User: A tyrosine stands out among the leucines and isoleucines of a mostly helical site on ScpB, a subunit of the bacterial SMC-Scp complex. How does this 63-residue minibinder meet it?

Target: MNLESQIESILFFKGEPVSVKQLATFLEKSEEEVETSIVSLKESLQKRGICLIKNDNKVMLGTSPENHDLIEKLKKDELSKDIGKAGLETLSIVLYRGPVRKSEIDYIRGVNSGSILRNLMIRGLIERKSDEKDQRSFLYVPTFDLLSFLGISELNELPEYEKVKTELEKAVEDEAQEKTIDEEISPEENN

Starting binder: MSKSQLLALLSIRLPAAIIRHYFNGGSKEELIKEAKEIVEEFLKENPEVSYEEAEKIFEKLFE

Backbone model:
Amino acid sequence: MNLESQIESILFFKGEPVSVKQLATFLEKSEEEVETSIVSLKESLQKRGICLIKNDNKVMLGTSPENHDLIEKLKKDELSKDIGKAGLETLSIVLYRGPVRKSEIDYIRGVNSGSILRNLMIRGLIERKSDEKDQRSFLYVPTFDLLSFLGISELNELPEYEKVKTELEKAVEDEAQEKTIDEEISPEENN
Amino acid sequence: MSKSQLLALLSIRLPAAIIRHYFNGGSKEELIKEAKEIVEEFLKENPEVSYEEAEKIFEKLFE
Repeated sequence: MNLESQIESILFFKGEPVSVKQLATFLEKSEEEVETSIVSLKESLQKRGICLIKNDNKVMLGTSPENHDLIEKLKKDELSKDIGKAGLETLSIVLYRGPVRKSEIDYIRGVNSGSILRNLMIRGLIERKSDEKDQRSFLYVPTFDLLSFLGISELNELPEYEKVKTELEKAVEDEAQEKTIDEEISPEENN
Repeated sequence: MSKSQLLALLSIRLPAAIIRHYFNGGSKEELIKEAKEIVEEFLKENPEVSYEEAEKIFEKLFE
């Protein structure tokens, strides 16, 4: 089995950057032999959908830059499926109403969003900050990575940003007014 | 759920479809069709919300 093929297999299996030294050690070859095979592998991958990426002393396989738009579309579709309808609802609230408290998210959604918020934070799509007005609570905001992923530089570039934001503000205000009205109970029952 | 809560829920389900469309790059016609289906299903599940109330929200977002 040739060295180029072995390197290709390792890089495909790892799916992350691997140093030339690590490859050389594992394959029991010199770093020079590995470097020569890496150059050959890079040339054999030209004009294909997969390419070899090299930075400093590390290499990995990646998708061809020529297919960037195709891959970005796939990434967006996969993310949408992974976070699901509930995730998209929660993400939309944070995008359009953020900075926002969990209690407001739960009110708008009608369910507890704790695990969904944790999941979105783990994915790096949202983050939470301490509320300056109430240090016991947290405010959720979009991350820079999310904005970059959506291809926008500012939140107001979101579709119908002002209209959606206004509707969500009304919903929260209406809930507060309803609670006030409900607390002014004057039920009188006659038998 | 109170009526205000139901209207808030509808007010976010429609933008969630917009974000999904933004992610997936579907046609505007497909987005509008999906949004109309969301409103129809919402009204079926929540008869206390009138068609006029739901249509008002839809028109503000999808004119």

Model: That tyrosine, the target's Y96, touches the binder's I19 in helix 1, which supplies most of the interface. All structures and binding effects here come from computation rather than experiment. Each step modifies the template, meaning the best design so far.

User: What does I19E/L61K do?

Model: The modelled interface deteriorates. Originally, I19 rests against target Y96, and L61, in helix 3, against target K163 and V164. The variant cannot be placed reliably. Putting charges at hydrophobic contacts is a plausible cause, but either substitution could be responsible.

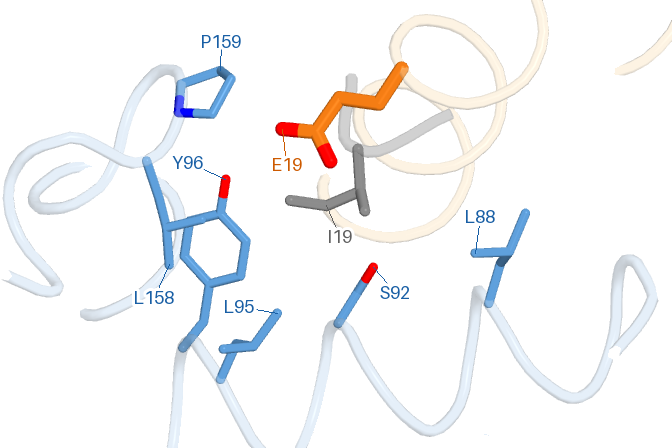
I19E near target L95, Y96 and P159, with the old side chain gray, the new one orange and target residues blue. The close-ups each come from a single predicted structure, whose polar contacts are dashed; the description keeps to bonds found in a majority of the models.

User: And A16T/R20H?

Model: The predicted effect is neutral, so the template stays. Both helix 1 positions keep touching target L88. T16 adds a hydrogen bond to target S92, and H20 to target S80, but these may merely replace bonds to water.

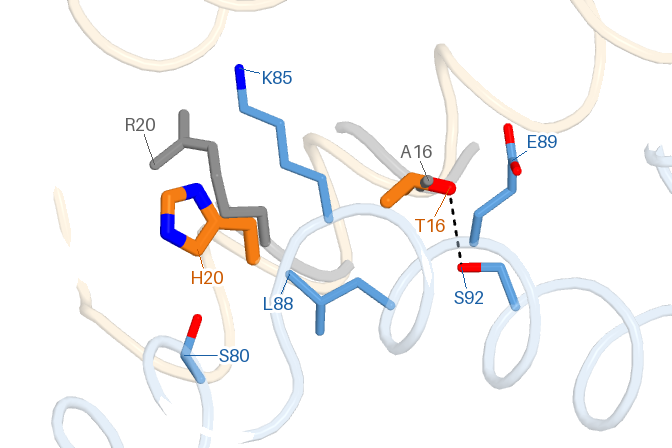
A16T/R20H beside target S80, L88, E89 and S92.

User: What about I12R/K60D?

Model: This is expected to be a weaker binder. I12, in helix 1, nestles among target S92, I93, I108 and L168, while K60, in helix 3, forms a salt bridge with target E167. The new contacts are uncertain because no dependable pose emerges. Arginine probably suits that largely nonpolar pocket poorly, and aspartate could repel E167.

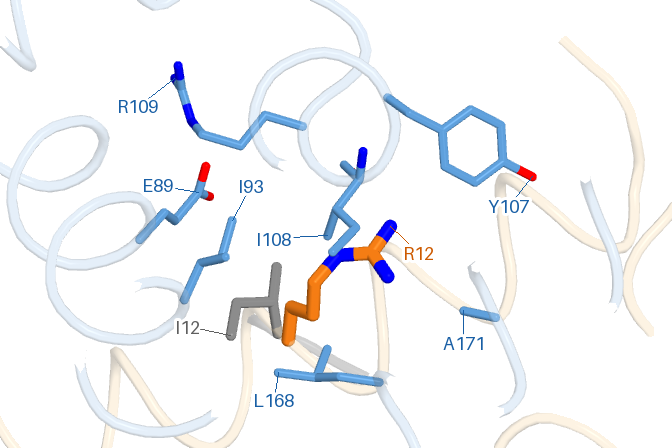
I12R, overlaid on the earlier design's pose, among target I93, I108 and L168.

User: Does S4K matter?

Model: The modelled interface is essentially unchanged, and serine stays. Either residue, early in helix 1, lies against target D174. Despite its opposite charge, lysine shows no salt bridge there.

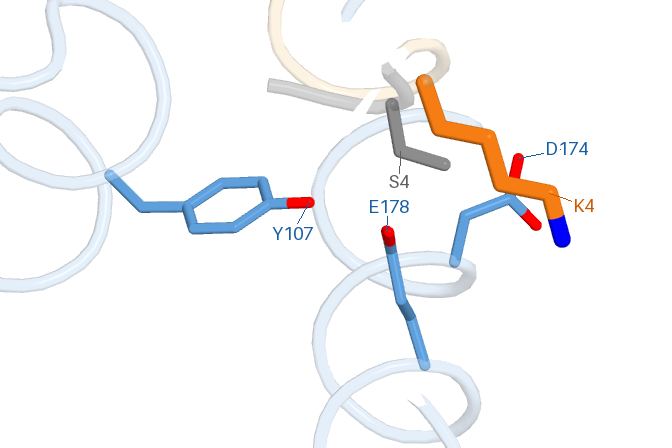
S4K near target Y107, D174 and E178.

User: What happens with P15A?

Model: The modelled interface improves greatly, making this the template. Alanine touches target V164 just as proline does, but the surroundings shift: binder A8, I18 and I19 gain contacts with target I108, E160 and P159, respectively, while binder K60 loses its backbone hydrogen bond to target K163. Proline lacks the amide hydrogen that helices rely on, so replacing it probably lets helix 1 settle better along the site.

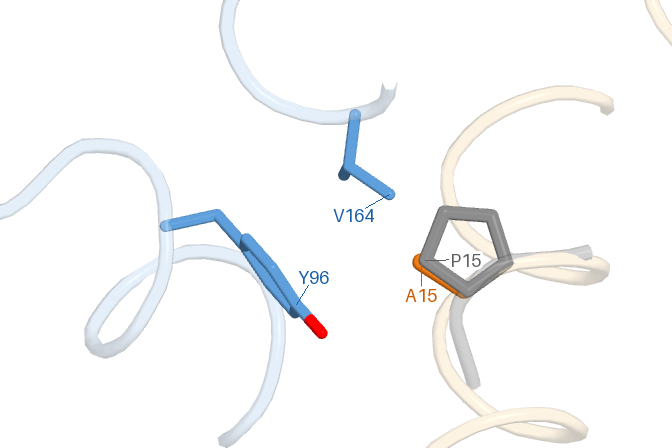
P15A beside target Y96 and V164.

User: How does I12L/F23Y fare?

Model: It is predicted to destabilize the complex and is dropped. Leucine at 12 reaches target E89 but gives up I108 and L168. Farther along helix 1, tyrosine at 23 keeps target L150 and trades K76 and S80 for L79. Binder A8 also loses target I108. The pocket may prefer isoleucine's branching, though this step cannot separate the substitutions.

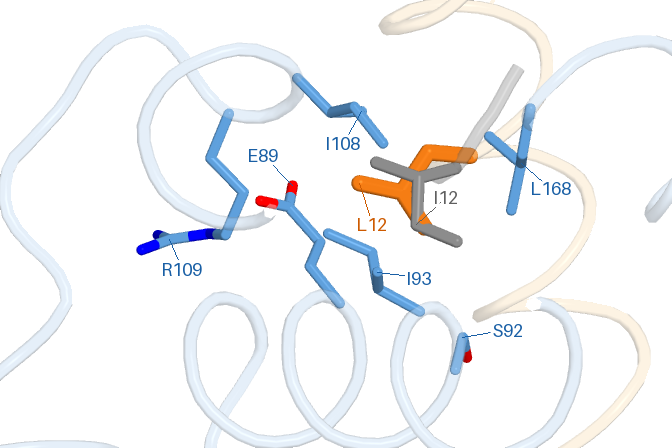
I12L among target E89, I93, I108 and L168.

User: And Y22F/L61I?

Model: The predicted effect is positive, and both substitutions enter the template. Without its hydroxyl, residue 22 in helix 1 loses a hydrogen bond to the target's L150 backbone, but now touches target I152 as well as L150 and P159. Residue 61 shifts from target K163 and V164 toward E167, and binder I19 exchanges target P159 for L95. Better nonpolar packing may explain the gain, with neither substitution singled out.

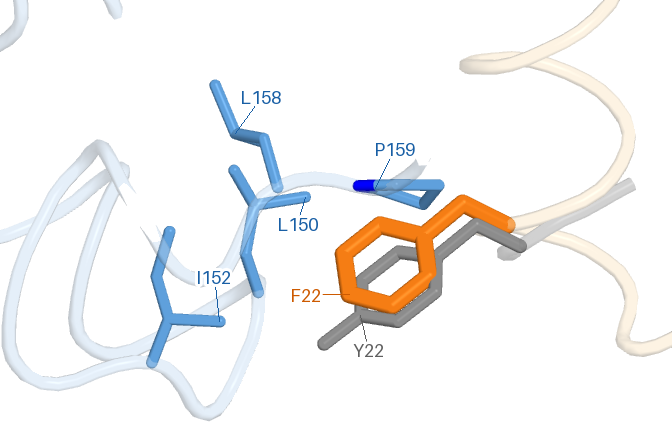
Y22F near target L150, I152 and P159.

User: What comes of S11F/I12Q?

Model: A much weaker binder is expected, so neither is kept. Residue 11 moves from target L168 to V164 and E167. Glutamine at 12 hydrogen-bonds to the target's E89 backbone but loses S92 and L168, and binder A8 parts from target I108. Burying a polar amide could be costly, and the bulky ring next door might displace the helix.

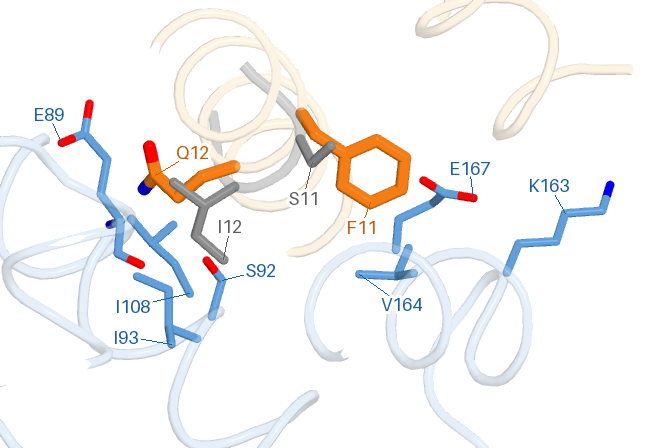
S11F/I12Q with target E89, I93, I108, V164 and E167.

User: What about M1H/F23L?

Model: This pair is predicted to stabilize the complex and joins the template. Histidine, in the binder's opening loop, touches target G110 as methionine does. Leucine at 23 retains target L150 and swaps L79 and S80 for K76 and F149. Binder Q5 also gains hydrogen bonds to target Y107 and I108, and binder L9 meets target R109. The smaller leucine may help the whole helix seat, although its effect is not isolated.

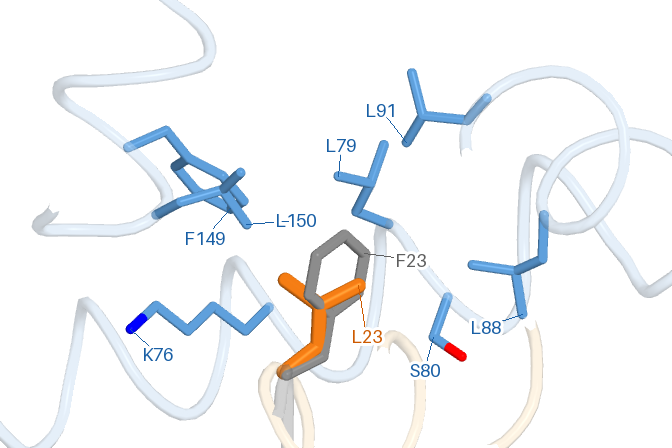
F23L among target K76, S80, F149 and L150.

User: What if F22Y restores the tyrosine?

Model: Predicted binding holds steady, and phenylalanine remains. The hydrogen bond to the target's L150 backbone returns while contact with target I152 disappears, apparently an even trade. This hints that L61I mattered more in the earlier pair, though the template has since changed.

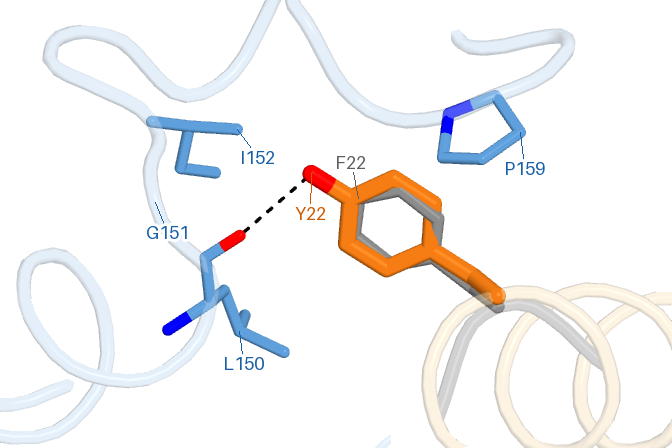
F22Y beside target L150, I152 and P159.

User: And L9I?

Model: The predicted effect is negligible, so leucine stays. Both isomers lean on target R109 from helix 1. Binder I12 gains target E89, while losses include binder R13's salt bridge to that glutamate, suggesting the bridge is dispensable.

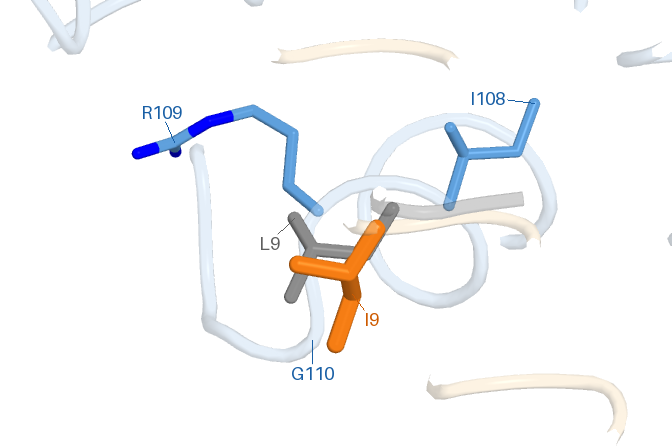
L9I near target I108, R109 and G110.

User: How about I19F?

Model: The modelled interface neither improves nor deteriorates, leaving the template alone. Isoleucine touches target L95 and Y96; the ring loses Y96 but reaches target L88, L91, L150 and L158. Binder F22, L23 and I61 give up some packing, which may cancel the benefit.

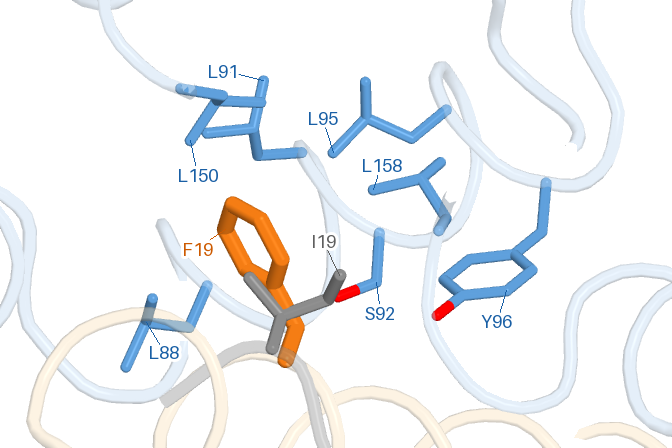
I19F among target L88, L91, L95, Y96 and L150.

User: What does L23W/N24E do?

Model: It is expected to bind about equally well and is not adopted. Tryptophan keeps target K76 and F149, hydrogen-bonds to the K76 backbone, and exchanges target L150 for L79, I83, L88 and L91. Binder N24 only grazes the target, whereas glutamate there hydrogen-bonds to target S80. The contacts don't explain why no gain follows.

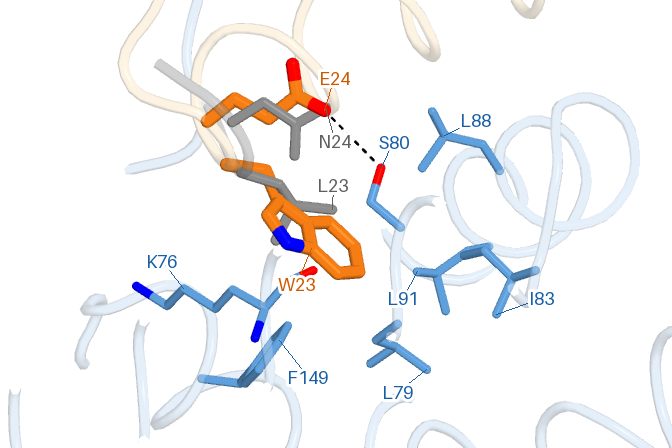
L23W/N24E with target K76, S80, L88 and F149.

User: And H1E?

Model: Predicted stability is about the same, so histidine stays. It touches target G110, while glutamate finds no lasting partner. This terminal contact seems to matter little, which points tentatively to F23L in the earlier pair.

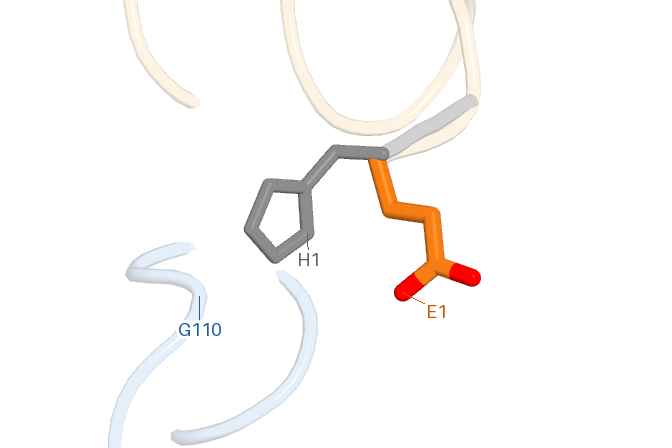
H1E near target G110.

User: What about I19V/R20F?

Model: The predicted effect is neutral, and the template stands. The shorter valine only brushes target L95 and Y96, where isoleucine makes steady contact. Phenylalanine at 20 keeps arginine's contact with target L88 and adds S80. The substitutions may offset each other, or both may be minor.

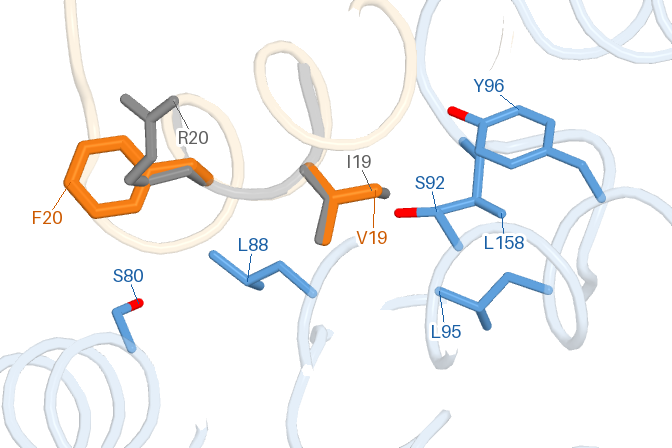
I19V/R20F beside target S80, L88, L95 and Y96.

User: Which design comes out best, and what does this target want?

Model: The best carries M1H/P15A/Y22F/F23L/L61I. It is expected to be a far stronger binder than the start, and its interface is modelled with confidence.

Final binder: HSKSQLLALLSIRLAAAIIRHFLNGGSKEELIKEAKEIVEEFLKENPEVSYEEAEKIFEKIFE

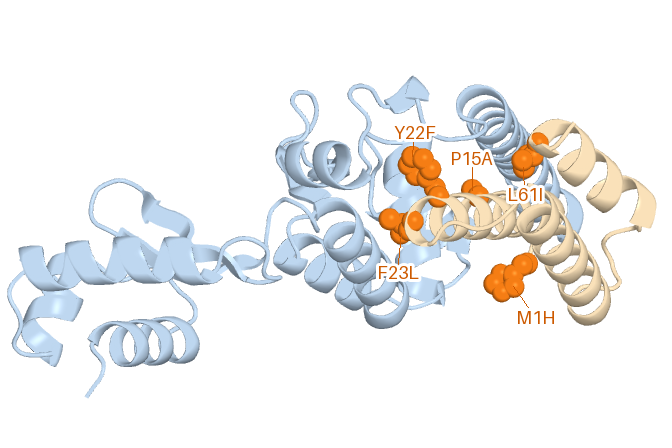
The final complex, with the target pale blue, the binder pale orange and the M1H/P15A/Y22F/F23L/L61I side chains as orange spheres.

The predictions favor a regular helix 1 with a largely hydrophobic face. The clearest lesson is alanine rather than proline at binder position 15, facing target Y96 and V164. Isoleucine is favored at 12, against target I93, I108 and L168: every replacement fares worse, though always alongside another substitution.

Position 19, near target L95 and Y96, accepts nonpolar side chains of several sizes, and 22 accepts phenylalanine or tyrosine against target L150 and P159. Leucine at 23, beside target F149, and isoleucine at 61, against target V164 and E167, belong to favorable pairs. Binder positions 1, 4, 9, 16, 20 and 24 tolerate the substitutions tried.

The predictions argue against polar or charged residues at 12, and against charges at 19 or 61, a bulky ring at 11, tyrosine at 23 and aspartate at 60, although all these warnings rest on paired substitutions. Extra hydrogen bonds or larger side chains do not by themselves ensure a predicted gain; how well the helix fits the site appears to count for more.